# Side-chain requirements of a minibinder against an SMI1/KNR4 family protein

## The covered surface

The binder covered a patch of strands and loops on an SMI1/KNR4 family protein from Stappiaceae, where aromatic and aliphatic side chains lay among several acidic ones. All structures and effects on binding described here were computed, and none was tested by experiment.

Target sequence: MAKAVILDASTGLDEAGLATLEKKLGLALPADYRSFLSQQNGGRPVPECFSFLDDDGPYSDSLVDWFLSVGTDDPSDLLDYCSMYVEDERVPSHMLPIAHDPFGNLILLSLSGDDAGAIYFWDHENEGDADYSNLNYIGKNLDHFLERLFSFQG

Starting binder sequence: PTEEEKKLAEYHFKEAIVEAGEIIRETAELLETLPGKEVLKIFENKMMKLAVEKRGLGVHHVDLFRLGEAARARMEEFIREVEEARRQ

Predicted starting complex, target first:
Amino acid sequence: MAKAVILDASTGLDEAGLATLEKKLGLALPADYRSFLSQQNGGRPVPECFSFLDDDGPYSDSLVDWFLSVGTDDPSDLLDYCSMYVEDERVPSHMLPIAHDPFGNLILLSLSGDDAGAIYFWDHENEGDADYSNLNYIGKNLDHFLERLFSFQG
Amino acid sequence: PTEEEKKLAEYHFKEAIVEAGEIIRETAELLETLPGKEVLKIFENKMMKLAVEKRGLGVHHVDLFRLGEAARARMEEFIREVEEARRQ
């Protein structure tokens, strides 16, 4: 499968911008996400949908509403999301919000550890006891995630 | 976008607001026979269909995201109210 096409992206980061971001995060970015920010800083994928397994049984679907951008005045700024979610320990400290769905849920990228590079869906409604049981694995890396997106059928 | 495209996007966003309200009312009626959790899933699927459609008609993604968040919050409030009333 070909990777989803990214539309409505902001200006890509140059190497200085990428280095500044990594310094602010205190962690290196996986190569595919680093390349994504360089080539397509934010935007929306086509196709847009993914499936995840929630607590109640069969797979559920959601969609990538918007990939977060870096260094823009857009409300979807990546560092603003880090402040809202990572600094407040709402998501694990090694994970980076990289996108959201239409309902305030997040798509997260693991930056370190055994699952470095992996993609997760974070379910806002099951945030609960802050035990991170509201995480759902949805891809081994960004490129694989983008290859498996499909069109919303309704 | 052109001025005409902006006006059309604004028109479709106003449609989205009305249609979101219709989805809330339609799915709230299902609470008479279905658990709140299942009704919320039906609501979410209908709202995702609305969002995809209106995005394709040019509605700005921030507007649709804010609408989706607000509509879901209202639906959750209705579910809590109905389920609390049944416990009495």
């Amino acid at each position: 499968m070909a990777k989803a096409v990214i539309l409505d992206a902001s200006t890509g980061l140059d190497e200085a911008g990428l280095a500044t971001l990594e310094k602010k995060l205190g962690l290196a970015l996986p190569a595919d996400y680093r390349s994504f920010l360089s080539q397509q800083n934010g935007g929306r994928p086509v196709p847009e949908c993914f499936s995840f397994l929630d607590d109640d049984g069969p797979y559920s679907d959601s969609l990538v509403d918007w990939f977060l951008s870096v260094g823009t005045d857009d409300p979807s700024d990546l560092l603003d999301y880090c402040s809202m979610y990572v600094e407040d320990e709402r998501v694990p400290s090694h994970m980076l919000p990289i996108a959201h769905d239409p309902f305030g849920n997040l798509i997260l990228l693991s930056l370190s550890g055994d699952d470095a590079g992996a993609i997760y869906f974070w379910d806002h409604e099951n945030e609960g006891d802050a035990d991170y049981s509201n995480l759902n694995y949805i891809g081994k890396n960004l490129d694989h995630f983008l290859e498996r997106l499909f069109s919303f059928q309704g | 976008p052109t001025e005409e495209e902006k006006k059309l996007a604004e028109y479709h966003f106003k449609e989205a607001i009305v249609e979101a309200g219709e989805i809330i009312r339609e799915t709230a009626e299902l609470l008479e026979t279905l658990p709140g959790k299942e009704v919320l899933k039906i609501f979410e699927n209908k709202m995702m269909k609305l969002a995809v459609e209106k995005r394709g008609l040019g509605v700005h993604h921030v507007d649709l995201f804010r609408l989706g968040e607000a509509a879901r919050a209202r639906m959750e409030e209705f579910i809590r109210e109905v389920e609390e009333a049944r416990r009495q």

The binder presented its second and third helices to this surface. Its Glu44, Met47, Met48, Glu69 and Arg72 surrounded the target's loop residue Phe103, and Met48 also reached target Ser62, Leu63 and Phe152. Binder Arg55 paired with target Asp65, while binder His61 and Val62 rested on target Trp66 and Pro75, respectively. Every edit was made in the binder, and each mutant was compared with its parent, the best design up to that point.

## The polar margins

Tyrosine in place of Lys41 made for a worse predicted binder. The lysine, on helix 2, had only grazed target Asp54 and Ser60. The mutant could not be placed reliably on the target, so its contacts offered no explanation, and the parent was retained.

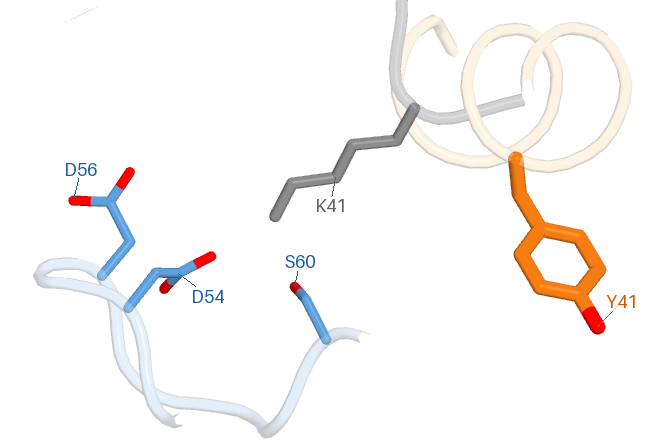
Tyrosine (orange) in place of binder Lys41 (gray), with target Asp54, Asp56 and Ser60 in blue. The close-ups each come from a single predicted structure, whose polar contacts are dashed; only those that persist from model to model count as bonds in the text.

With histidine in place of Arg72, the computed affinity held steady. The arginine, on helix 3, lay against target Phe103 and Glu125 and formed a salt bridge with the latter. Histidine touched both residues without the bridge, suggesting that the ion pair contributed little. The edit was not carried forward.

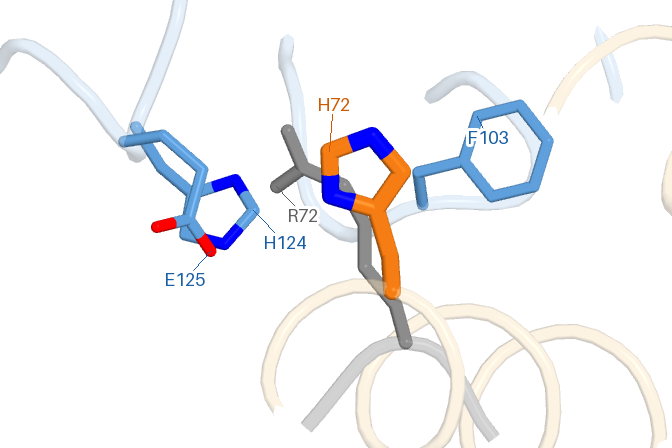
Histidine in place of binder Arg72, with target Phe103, His124 and Glu125.

Arginine in place of Lys49 seemed inconsequential for modelled binding and was set aside. It preserved the helix 2 contact with target Phe152 and added a hydrogen bond to the backbone of target Gly154. Binder Arg55 meanwhile lost its hydrogen bond to the backbone of target Asp65, which may have offset the gain.

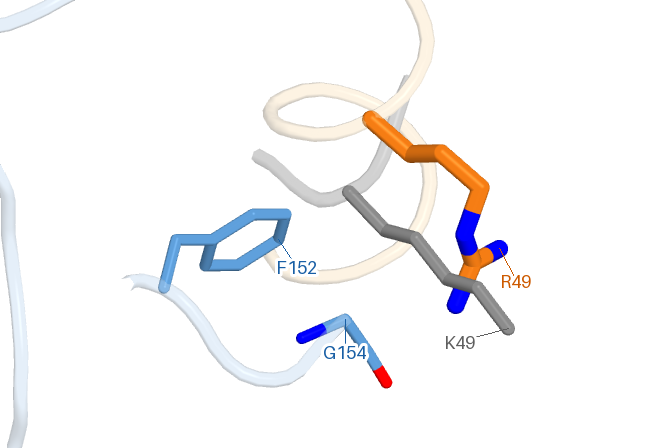
Arginine in place of binder Lys49, with target Phe152 and Gly154.

Aspartate in place of Glu76 gave a binder of essentially unchanged predicted strength, and the parent stood. Either acid at this helix 3 position lay against target Glu125, so shortening the side chain left like charges close together. Binder Arg72 lost its salt bridge to that glutamate, and binder Phe65 its contact with target Asp101, at no evident cost.

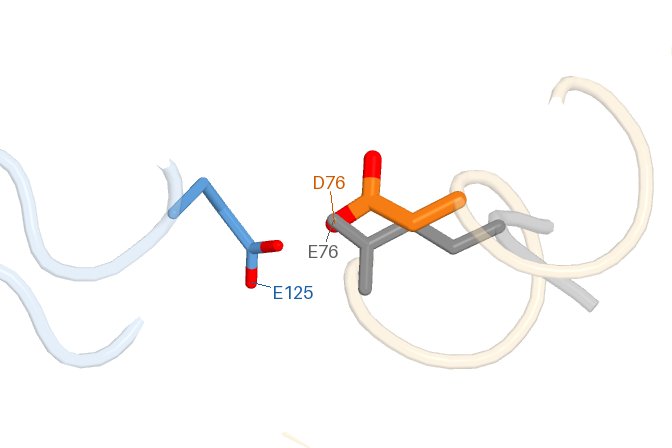
Aspartate in place of binder Glu76, beside target Glu125.

For the mutant with lysine in place of Arg72, the expected affinity stayed level. Like histidine, lysine touched target Phe103 and Glu125 without forming a salt bridge, although it preserved the positive charge. This again implied that the bridge was dispensable. Arginine remained in the parent.

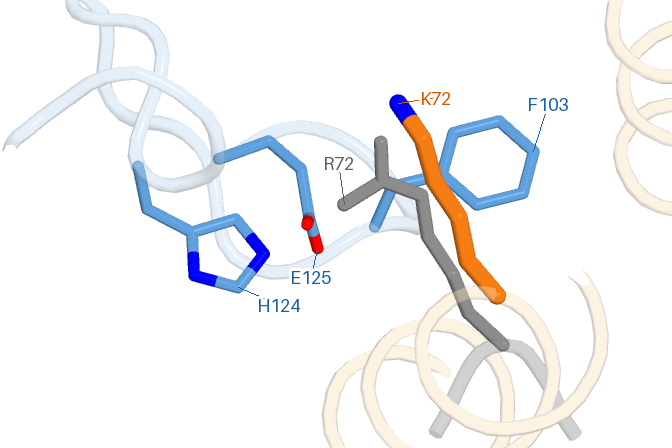
Lysine in place of binder Arg72, with target Phe103, His124 and Glu125.

Threonine in place of Lys41 appeared neutral for predicted binding and was not adopted. The shorter side chain gave up the glancing contacts with target Asp54 and Ser60 and made no lasting ones of its own. Lysine therefore seemed unnecessary here, and the earlier penalty probably reflected something particular to tyrosine, such as its bulk.

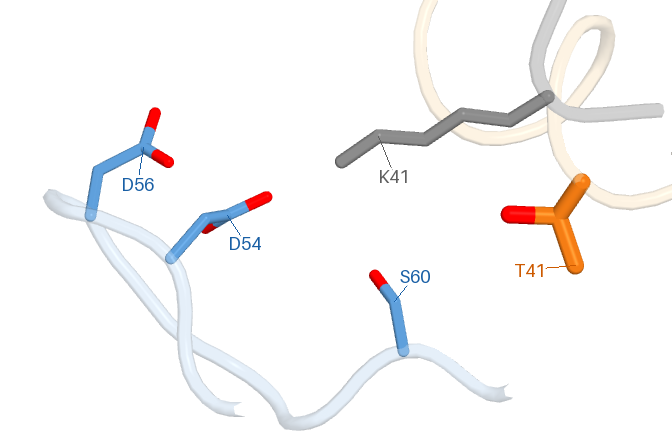
Threonine in place of binder Lys41, with target Asp54, Asp56 and Ser60.

## The strands and adjoining loops

Phenylalanine in place of His61 produced a far worse binder in the predictions and was discarded. The histidine, on helix 3, had rested on the target's strand residue Trp66. Phenylalanine keeps a flat ring but cannot form histidine's hydrogen bonds, which may matter near polar target residues. No dependable arrangement of the mutant complex emerged, so this remained conjecture.

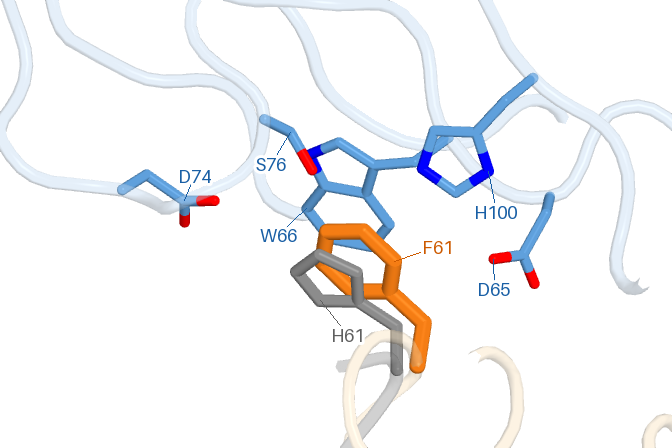
Phenylalanine in place of binder His61, overlaid on the parent's pose, with target Asp65, Trp66, Asp74, Ser76 and His100.

With leucine in place of Val52, the predicted affinity improved greatly. From helix 2, valine had scarcely reached target Glu48, Leu63 and Phe152, whereas leucine, longer by one carbon, packed against Leu63 and Phe152. Fuller burial of this hydrophobic patch was the likely benefit, although other contacts shifted too, including a new hydrogen bond from binder His61 to target Trp66. This mutant became the parent.

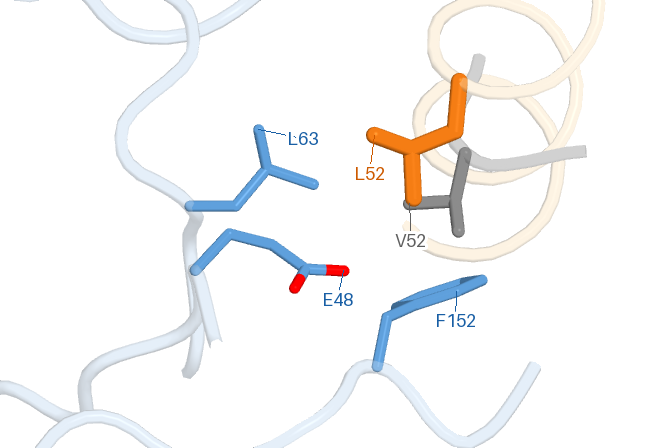
Leucine in place of binder Val52, with target Glu48, Leu63 and Phe152.

Glutamate in place of Arg55, together with tryptophan in place of Phe65, appeared strongly unfavorable to modelled binding. On helix 2, the arginine's salt bridge and backbone hydrogen bond to target Asp65 gave way to one acid facing another. On helix 3, tryptophan kept the contacts with target His100 and Gly104, reached target Tyr81 and hydrogen-bonded to the backbone of target Asn105. Charge repulsion was a plausible cause, but neither edit was tested alone, and both were dropped.

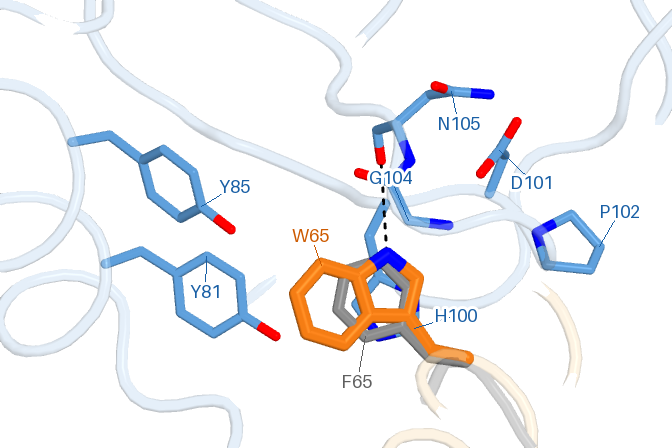
Tryptophan in place of binder Phe65, with target residues including Tyr81, His100, Gly104 and Asn105.

Valine in place of Glu69 made for a far better predicted binder. In the parent, this helix 3 glutamate lay against target Gly104 and His124 and hydrogen-bonded to the histidine. Valine instead met target Phe103, and binder Phe65 regained a contact with target Pro102. A small nonpolar group probably suited the aromatic ring while avoiding the cost of stripping water from a carboxylate. Val69 joined Leu52 in the parent.

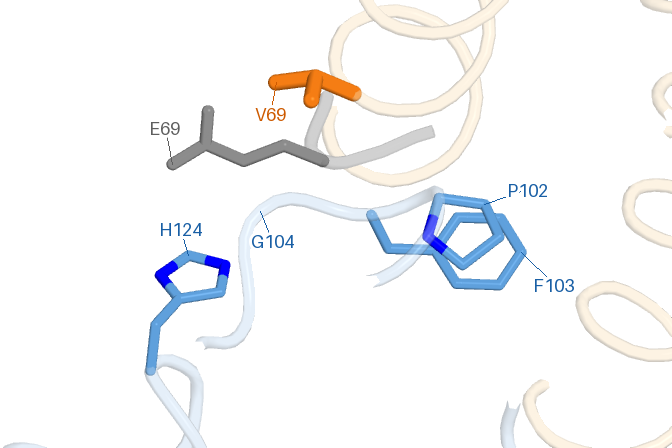
Valine in place of binder Glu69, with target Pro102, Phe103, Gly104 and His124.

For the mutant with isoleucine in place of Met47 and asparagine in place of Phe65, the computed affinity declined sharply. Isoleucine maintained the helix 2 contact with target Phe103. Asparagine hydrogen-bonded to target His100 and the backbone of target Asp101, but no longer covered the target's Pro102 and Gly104. These polar bonds may have been a poor exchange for aromatic packing, though a penalty from isoleucine could not be excluded. Neither edit was kept.

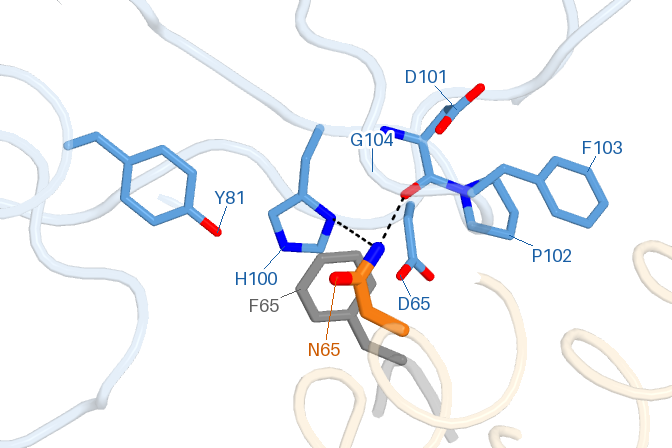
Asparagine in place of binder Phe65, with target residues including His100, Asp101, Pro102 and Gly104.

## Around the target's Phe152 and Phe103

Arginine in place of Asn45 seemed to make no real difference to predicted binding. The asparagine, on helix 2, had only brushed target Phe152, and the longer arginine settled against it. Further cover may have added little to a ring already engaged by binder Met48, Lys49 and Leu52. The parent kept its asparagine.

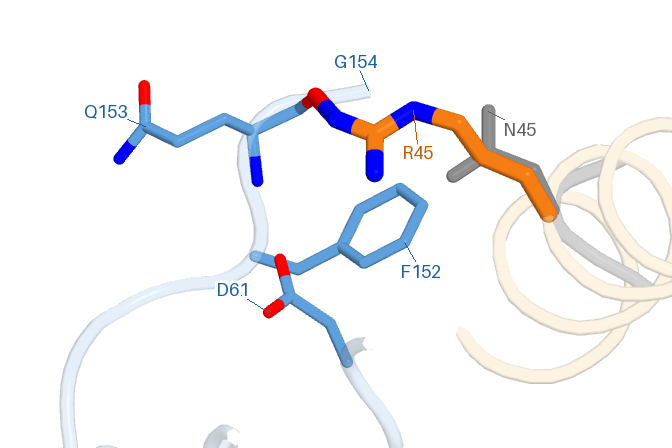
Arginine in place of binder Asn45, with target Asp61, Phe152, Gln153 and Gly154.

Phenylalanine in place of Glu44, combined with alanine in place of Leu52, yielded a much weaker modelled binder and was rejected. The glutamate, on helix 2, had touched target Phe103, and the leucine target Glu48, Leu63 and Phe152. The mutant's position on the target was uncertain. Losing leucine's reach would fit its advantage over valine, but the added aromatic ring might also have interfered.

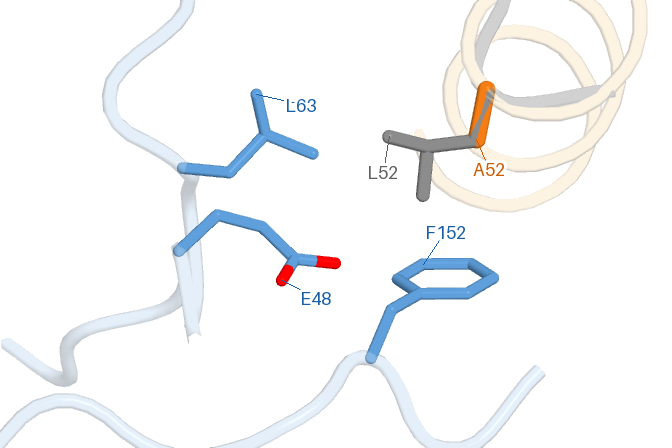
Alanine in place of binder Leu52, overlaid on the parent's pose, with target Glu48, Leu63 and Phe152.

With arginine in place of Glu76, the expected affinity remained about the same. The edit replaced a like-charge pairing with a salt bridge to target Glu125, so the contacts alone would have suggested a gain. Screening by water may have muted the charges at this edge, as the results at binder position 72 also implied. The parent was unchanged.

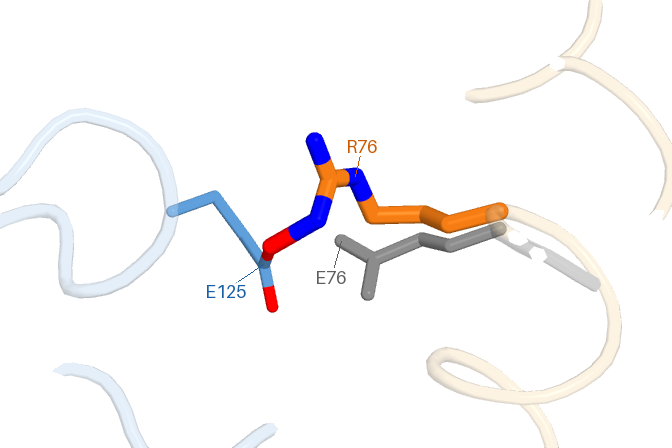
Arginine in place of binder Glu76, beside target Glu125.

Isoleucine in place of Met75 appeared immaterial to computed binding and was left out. Neither side chain at this helix 3 position touched the target consistently. The salt bridge between binder Arg72 and target Glu125 disappeared, once more without apparent consequence.

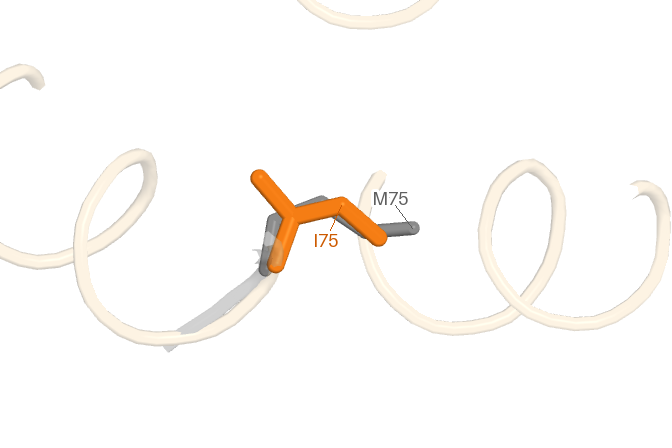
Isoleucine in place of binder Met75, with no target residue near enough to be drawn.

Glutamine in place of Arg55, along with aspartate in place of Phe65, made for a far poorer predicted binder. Neither new side chain held a contact with the target, and the binder sat differently on it. The loss of the salt bridge to target Asp65 and of the packing over target His100, Pro102 and Gly104 could each have contributed. The parent was retained.

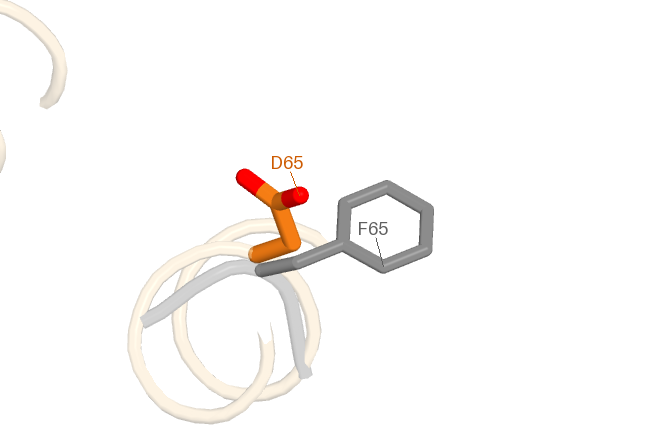
Aspartate in place of binder Phe65, with the parent overlaid on the new pose and no target residue near enough to be drawn.

For the mutant with isoleucine in place of Ala51 and histidine in place of Arg72, the predicted affinity improved. Alanine, on helix 2, had made no persistent contact, whereas isoleucine lightly touched target Asp65, Pro102 and Phe103. Histidine stayed against Phe103 and gave up the salt bridge to target Glu125. Histidine alone had been neutral in an earlier parent, which hinted at a role for the added nonpolar bulk, but isoleucine was never tested separately. Both edits were kept.

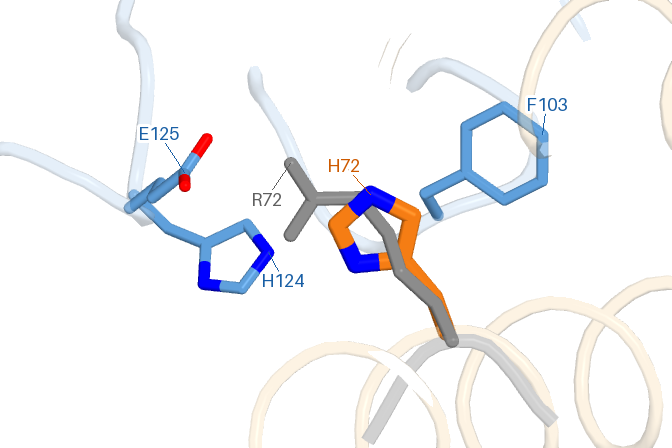
Histidine in place of binder Arg72, with target Phe103, His124 and Glu125.

## The interface as a whole

The best design carried Ile51, Leu52, Val69 and His72. It was predicted to bind far better than the starting design, and its interface was modelled with confidence.

Final binder sequence: PTEEEKKLAEYHFKEAIVEAGEIIRETAELLETLPGKEVLKIFENKMMKLILEKRGLGVHHVDLFRLGVAAHARMEEFIREVEEARRQ

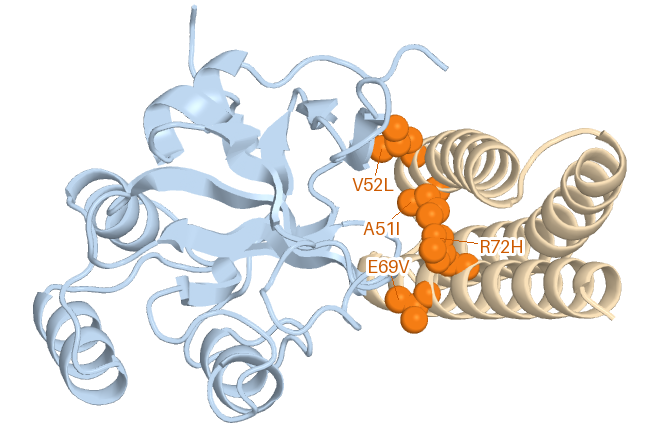
The final complex, with the target in pale blue, the binder in pale orange and the side chains that differ from the start as orange spheres.

The predictions favored nonpolar cover of two target patches. The target's Leu63 and Phe152 were met by binder Met48 and by position 52, where leucine outperformed the shorter valine. Target Phe103 was enclosed by binder Glu44, Met47, Met48, His72 and position 69, where valine was preferred to glutamate; binder Ile51 lay at its fringe. The models also favored keeping the binder's histidine at 61 against target Trp66, arginine at 55 opposite target Asp65, and phenylalanine at 65 over target His100, Pro102 and Gly104, although the evidence for the last two came only from paired edits.

The predictions argued against tyrosine at binder position 41 and phenylalanine at 61, and against combinations that replaced Leu52, Arg55 or Phe65. Salt bridges to target Glu125 brought no clear predicted benefit, whereas the largest computed gains came from modest aliphatic side chains set against the target's hydrophobic residues.